Nanobody variants against ribosomal protein eS17

The target was small ribosomal subunit protein eS17 from Pyrococcus furiosus: MGKIRQGFIKRVARELVNKYPNEFTTDFEHNKKKVQELTNVTSKKIRNRIAGYVTKLVRMKMEGKIL

The starting binder was a nanobody: QVQLVESGGGMVQPGGSLRLSCAASGFTFSYSFMSWVRRAPGKGPEWVSTISGSGANIYYADSVKGRFTISRDNAKNTLYLQMNSLKPEDTALYYCAREMLNVYGGWTVQHWGQGTQVTVSS

This is the structural model for those sequences.
Amino acid sequence: MGKIRQGFIKRVARELVNKYPNEFTTDFEHNKKKVQELTNVTSKKIRNRIAGYVTKLVRMKMEGKIL
Amino acid sequence: QVQLVESGGGMVQPGGSLRLSCAASGFTFSYSFMSWVRRAPGKGPEWVSTISGSGANIYYADSVKGRFTISRDNAKNTLYLQMNSLKPEDTALYYCAREMLNVYGGWTVQHWGQGTQVTVSS
């Protein structure tokens, strides 16, 4: 319980981006605020990690590497 | 504190139209995904429509597609539901709802208004 599982971070980020494909950008600070408003995550560390992966997913979509 | 206040309900004849409004406060409305949910007499809640924070993603229940239009005005912190071609089956208490992802249990409604009554009868 003491370590943040990487699969959890990726699952939440994918859920957000897949359900709402036009709501996230390549701007980490924008995505951080969106994750805070769209989820019940209370930990800043976990929120930031989710937002980081969200940002990565958006960049990959813009580059045509994923749908 | 989060507040959602619905208005615009009333009585109309079949085929009529109503526009519902929901005034929101206490959260960043423009980031929040908003839904309309209705509860007919003696029945549980039925999802009607959802709109994303920017308005770019819009979803409808099959029972209302083509008749209802969800929209939002982020400058006024207000959610709308335009209801056309109303049927007696649309009679219900209509709620404005804020959606959130529960990271442990999935998508859920976190906040509800008090509801506005829509009655469609001949």

The site on the target combined helical residues, including hydrophobic Phe8, Val12, Leu16 and Leu38 and charged Glu15, Lys33, Lys34 and Glu37, with loop segments at Tyr20 to Glu23 and Thr39 to Val41. Numbering is sequential along each chain and follows no antibody scheme. All structures and outcomes were computed rather than measured, so real binding may differ. Each variant was built on the best design so far, the parent sequence.

The first variant changed binder glycine 53 to asparagine in CDR2 and tyrosine 104 to tryptophan in CDR3. The starting nanobody had no reliable pose, so none of its residues had assignable contacts. Predicted binding was about the same, the pose stayed uncertain, and neither substitution was kept.

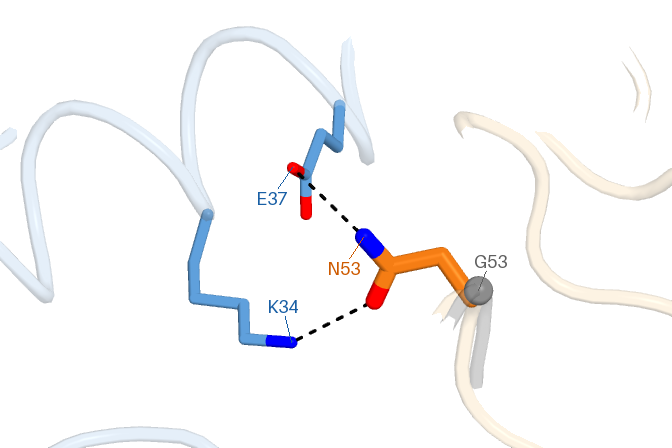
Glycine 53 to asparagine near target Lys34 and Glu37, with the old binder overlaid on the new pose, the old residue gray, the new orange and the target blue. Here and below, any dashes link polar atoms that lie close in one sampled model; a bond that most other predictions lack is treated as absent in the text.

In CDR1, tyrosine 31 to phenylalanine removed a hydroxyl, while phenylalanine 33 to tryptophan enlarged a ring. The pair was predicted to bind worse and was dropped, with no dependable contacts to explain why.

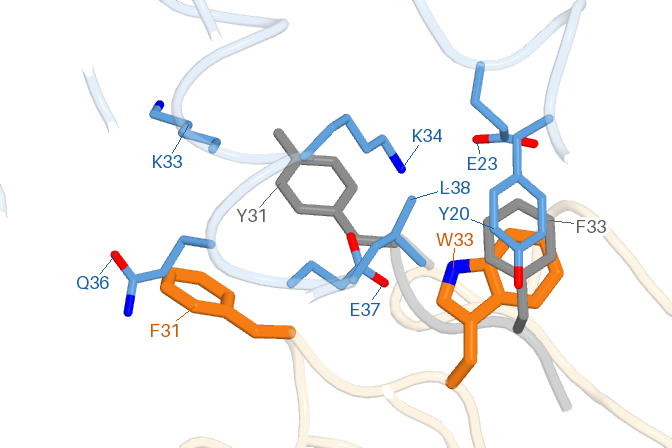
Tyrosine 31 to phenylalanine and phenylalanine 33 to tryptophan, with target Tyr20, Glu23, Lys34 and Glu37.

Tyrosine 31 to phenylalanine was then paired with serine 54 to alanine, taking a hydroxyl from both CDR1 and CDR2. This variant was about level with the parent sequence, which stayed in place. Trimming these polar groups did not settle the pose.

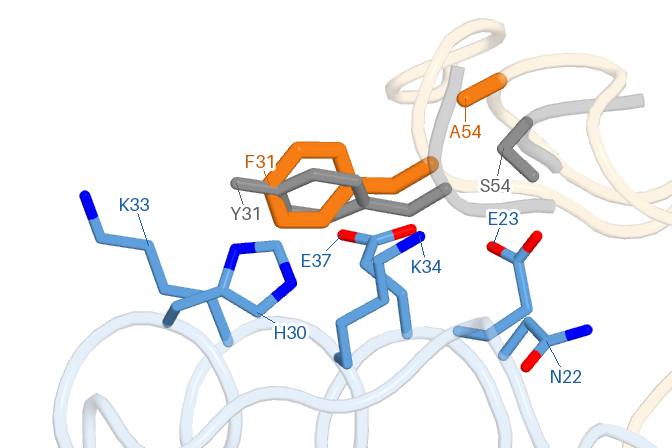
Tyrosine 31 to phenylalanine and serine 54 to alanine, with target Asn22, Glu23, Lys34 and Glu37.

Serine 54 to tyrosine added a ring to CDR2, and glutamate 99 to valine removed a charge from CDR3. The result was a predicted loss, structurally unexplained, and both were discarded.

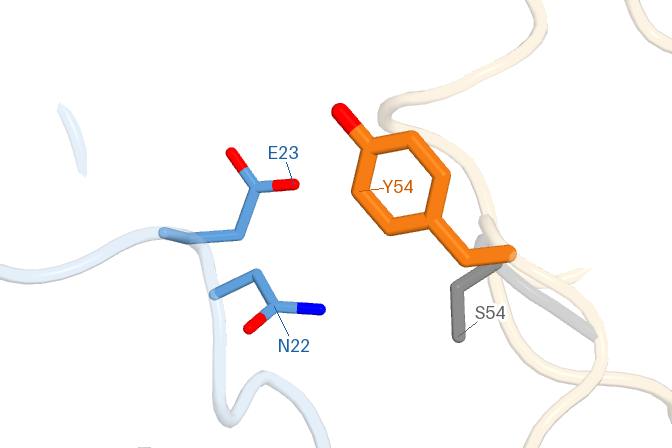
Serine 54 to tyrosine in overlay, with target Asn22 and Glu23.

Serine 54 to tyrosine came next with asparagine 102 to lysine and tryptophan 107 to asparagine, making CDR3 more positive and less aromatic. The variant was inferior by the score and was set aside, again without a trustworthy placement.

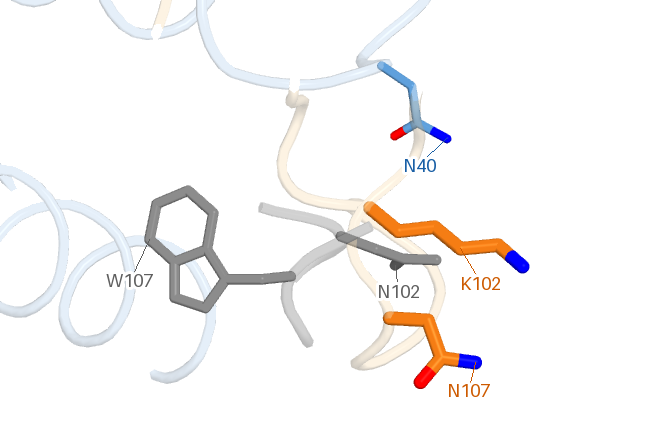
Asparagine 102 to lysine and tryptophan 107 to asparagine in overlay, with target Asn40.

Phenylalanine 33 to tryptophan and asparagine 57 to tyrosine enlarged the aromatic surface of CDR1 and CDR2. Predicted binding was worse, and neither was retained. The extra bulk brought no defined interface.

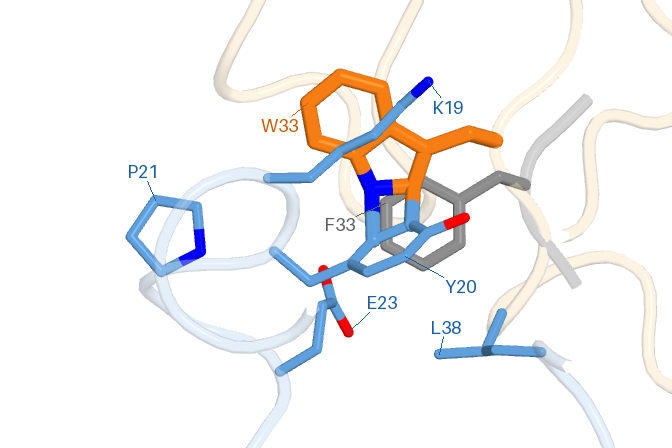
Phenylalanine 33 to tryptophan, with target Tyr20, Pro21 and Glu23.

Phenylalanine 33 to leucine took a ring out of CDR1, while valine 103 to tyrosine put one into CDR3. A predicted loss followed, with the pose unresolved, and the starting nanobody remained the parent sequence.

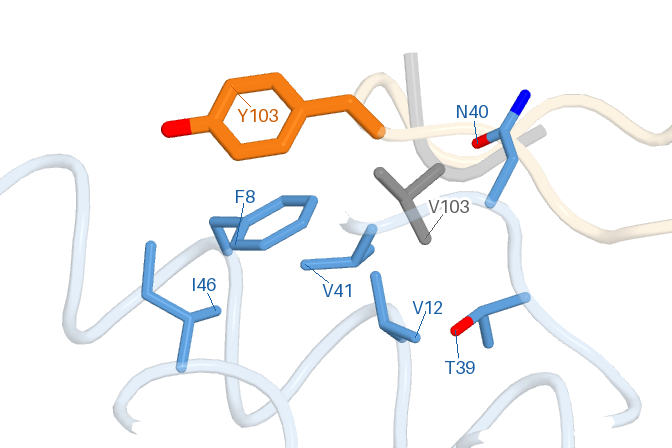
Valine 103 to tyrosine, with target Phe8, Val12, Val41 and Ile46.

Tyrosine 31 to phenylalanine was combined with valine 103 to isoleucine, which lengthened a branched side chain by one carbon. This variant was predicted to bind better and became the parent sequence. A defined pose emerged, with binder Phe31 against target Glu37. Binder Ile103 lay among target Phe8, Val12, Thr39 and Val41, its backbone hydrogen bonded to Arg11 and Asn40. Isoleucine plausibly filled this largely hydrophobic patch better than valine, without the bulk and hydroxyl of tyrosine. Phe31 had brought no gain with other partners, which pointed toward Ile103, although neither was tested alone.

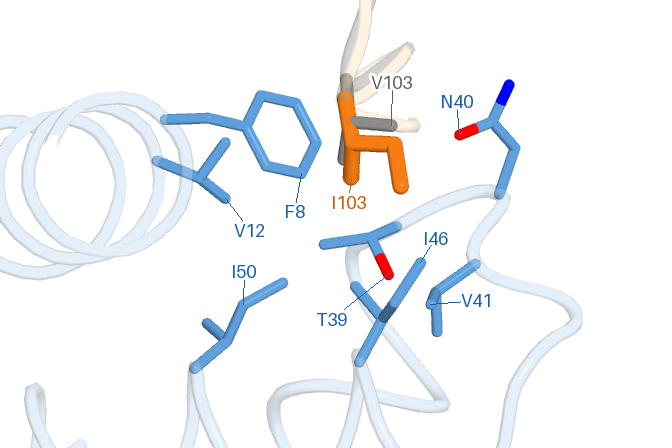
Valine 103 to isoleucine, with target Phe8, Val12, Thr39 and Val41.

The next variant changed glycine 53 to serine, glycine 106 to leucine and threonine 108 to proline, all binder positions without persistent target contact. It was superior by the score, and all three were carried forward. Ser53 hydrogen bonded to target Glu23 and Lys34, Leu106 rested against target Val12 and Glu15, and Pro108 only grazed target Lys19. Elsewhere, binder Thr28 and Arg98 gained hydrogen bonds to target Glu37, while binder Phe33, Ile103 and Trp107 lost contacts with target Leu38, Arg11 and Leu16, respectively. The added polar bonds and wider hydrophobic cover may have outweighed those losses, and replacing glycines and adding proline may have stiffened the loops. The contributions could not be separated.

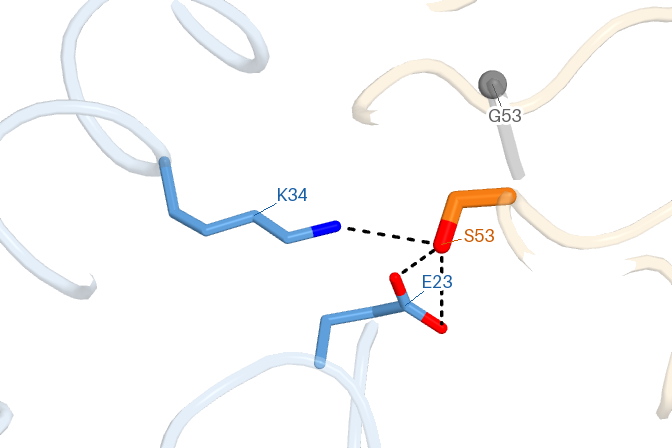
Glycine 53 to serine, with target Glu23 and Lys34.

Phenylalanine 33 to tryptophan was then tried with methionine 100 to glutamine. The phenylalanine had touched target Tyr20 and Glu23, and the methionine Leu38, Thr39 and Asn40. Predicted binding was essentially unchanged, so the parent sequence stood. Binder Trp33 additionally reached target Pro21 and Leu38 and hydrogen bonded to Glu23, while binder Gln100 bonded to the backbone of target Glu37 and Thr39. However, the pose shifted, costing binder Arg98 its bond to the target Glu37 backbone, and binder Asn102 and Leu106 their packing against target Asn40 and Val12, respectively. The gains and losses probably cancelled.

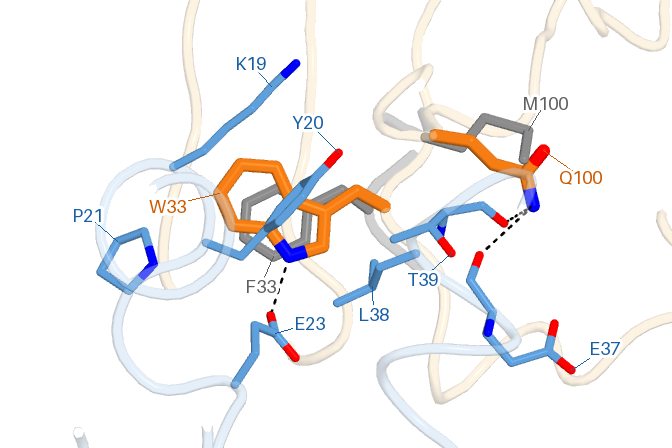
Phenylalanine 33 to tryptophan and methionine 100 to glutamine, with target Tyr20, Glu23, Glu37 and Thr39.

Arginine 98 to asparagine and leucine 101 to histidine both altered CDR3. The arginine had formed a salt bridge with target Glu37 and bonded to its backbone. The leucine had lain against target Glu15 and Leu16, pairing backbone to backbone with Leu38 and Asn40. The predicted loss was large, and the variant was rejected. No reliable pose survived, perhaps because short, neutral asparagine could not replace the salt bridge, or because polar histidine suited the surface at target Leu16 poorly.

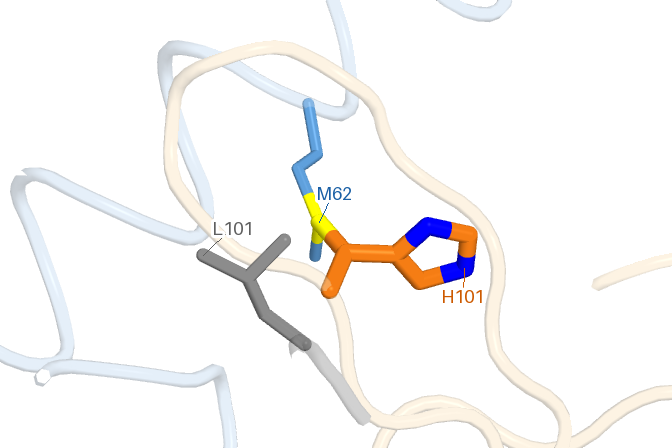
Leucine 101 to histidine in overlay, with target Met62.

Phenylalanine 33 to tryptophan returned alongside valine 109 to glutamate. The phenylalanine had contacted target Tyr20 and Glu23, whereas the valine had no steady partner. This variant was predicted to bind far better and became the parent sequence. Binder Trp33 covered target Tyr20, Pro21 and Glu23 and hydrogen bonded to Glu23, an interaction open to an indole NH but not a phenyl ring. Binder Glu109 bonded to target Asn40, which lost its hydrogen bond with binder Asn102 and its contact with Met100. The backbones of binder Ser53 and Leu101 also gained bonds to target Glu23 and Tyr20, respectively. Tryptophan had accompanied losses or no change before, so the gain may have come from Glu109, or from the two securing both target loops together.

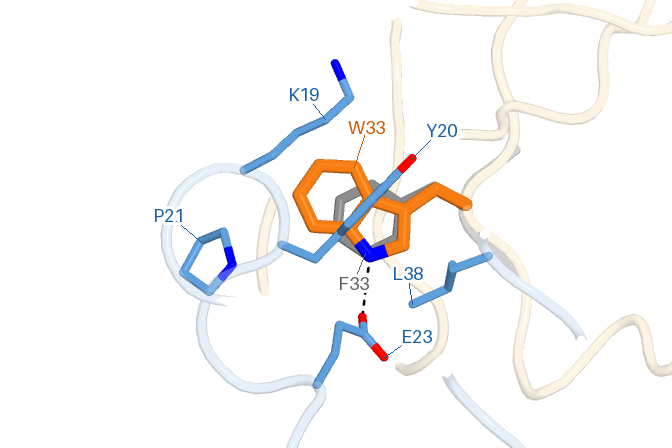
Phenylalanine 33 to tryptophan, with target Lys19, Tyr20, Pro21, Glu23 and Leu38.

Threonine 28 to arginine, serine 52 to histidine and isoleucine 103 to leucine came together. The threonine had touched target Lys33 and bonded to Glu37 through side chain and backbone, the serine had brushed target Glu23, and the isoleucine had occupied the target's Phe8 patch. The variant was far inferior by the score and was dropped. Its placement became uncertain. Arginine might have been repelled by target Lys33, histidine might have been crowded, or leucine's different branching might have fitted less well.

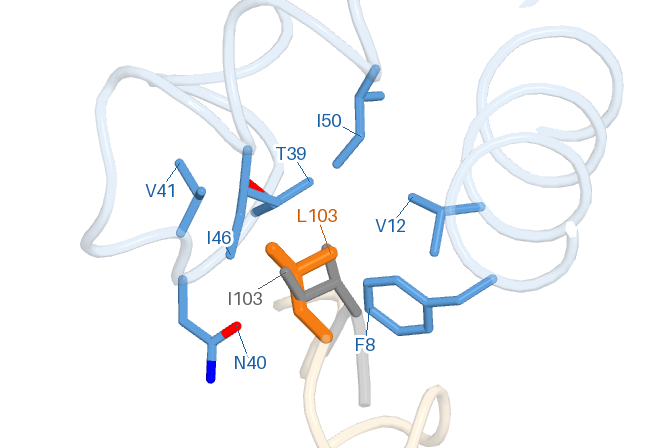
Isoleucine 103 to leucine, with target Phe8, Val12, Val41 and Ile46.

Threonine 28 to glycine was paired with leucine 106 to phenylalanine, replacing residues that had met target Lys33 and Glu37, and Val12 and Glu15, respectively. Predicted binding fell sharply, and neither was kept. No new contacts could be trusted. Glycine, like arginine before it, lacked threonine's hydroxyl for target Glu37, a possible shared cause, though the ring at binder position 106 could also have been too bulky.

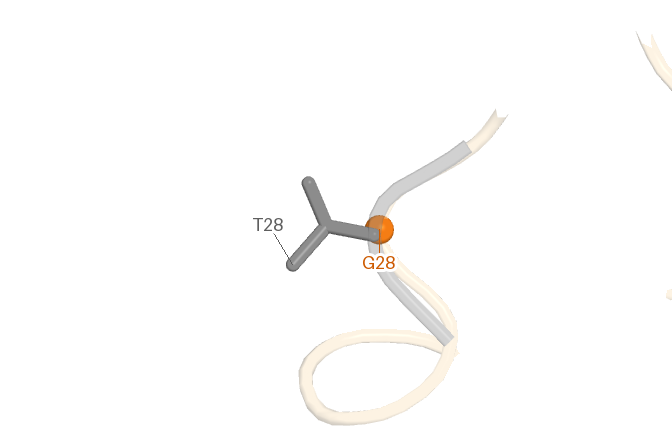
Threonine 28 to glycine, with the old binder overlaid on the new pose.

Phenylalanine 31 to tyrosine restored the original residue, accompanied by leucine 101 to phenylalanine. Binder Phe31 had nestled against target His30, Lys33, Lys34 and Glu37, and binder Leu101 against target Glu15 and Leu16. The pair was predicted to bind far worse and was discarded. The pose was no longer dependable. The hydroxyl may have been hard to bury, or a ring at position 101, as with histidine, may have disturbed the backbone pairing.

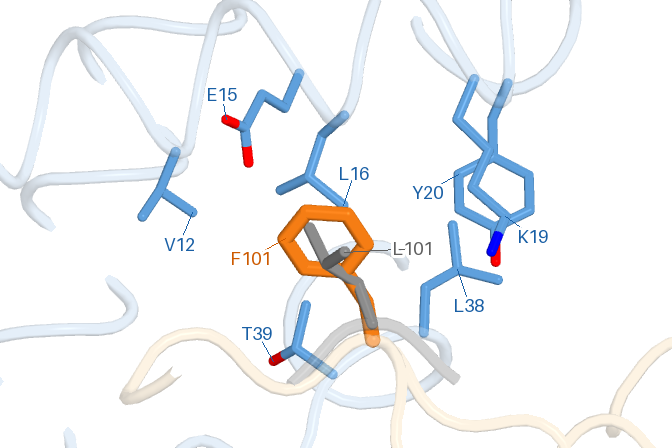
Leucine 101 to phenylalanine, with target Glu15, Leu16, Tyr20 and Leu38.

Serine 32 to arginine and asparagine 102 to tyrosine enlarged two small polar residues. The serine had skimmed target Glu37 and Leu38, and the asparagine had leaned on target Asn40. A large predicted loss left the parent sequence in place. Crowding was a plausible cause, but the variant had no settled pose to confirm it.

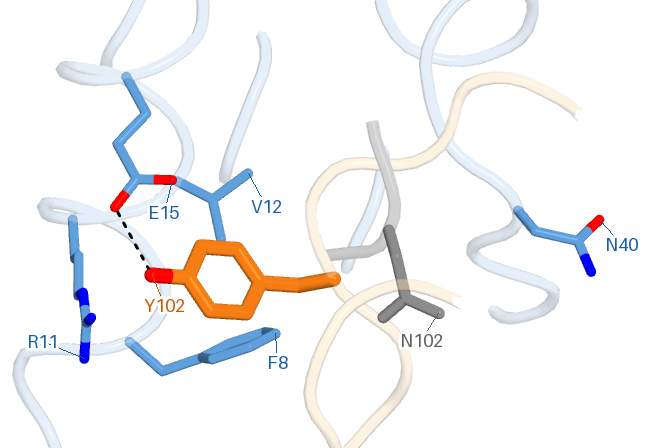
Asparagine 102 to tyrosine, with target Phe8, Arg11, Glu15 and Asn40.

The best design was the variant that introduced Trp33 and Glu109, having inherited Phe31, Ser53, Ile103, Leu106 and Pro108. It had a confidently modelled interface and was predicted to bind far better than the start: QVQLVESGGGMVQPGGSLRLSCAASGFTFSFSWMSWVRRAPGKGPEWVSTISSSGANIYYADSVKGRFTISRDNAKNTLYLQMNSLKPEDTALYYCAREMLNIYGLWPEQHWGQGTQVTVSS

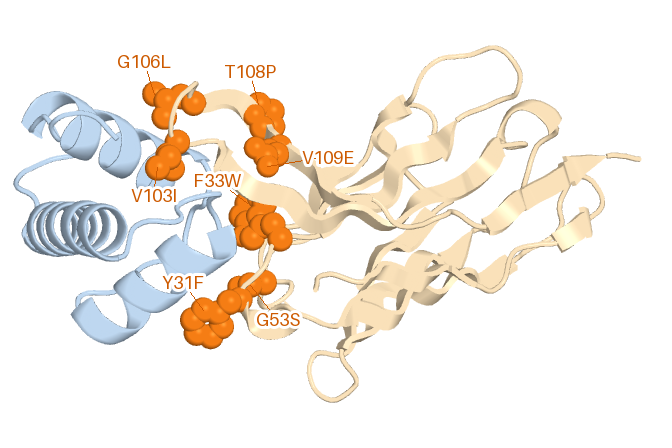
The final complex, with the target pale blue, the binder pale orange and side chains that differ from the start as orange spheres.

For this target, the predictions favored a CDR3 with aliphatic side chains, Leu101, Ile103 and Leu106, over the target's Phe8, Val12 and Leu16 surface, flanked by binder Met100 and Tyr104 and held by backbone bonds to target Leu38 and Asn40. In CDR1 they favored aromatics, with Phe31 against the target helix bearing Lys34 and Trp33 on the target's Tyr20 loop. Polar partners completed the interface: binder Thr28 and Arg98 for target Glu37, Ser53 for target Glu23 and Lys34, Asn57 for target Asn22, and Glu109 for target Asn40. They disfavored variants with rings at binder positions 101, 103 or 106, leucine at 103, bulky residues at 32, 52 or 102, or replacements for Thr28, Phe31 or Arg98, although each of these cautions rested on substitutions made in combination.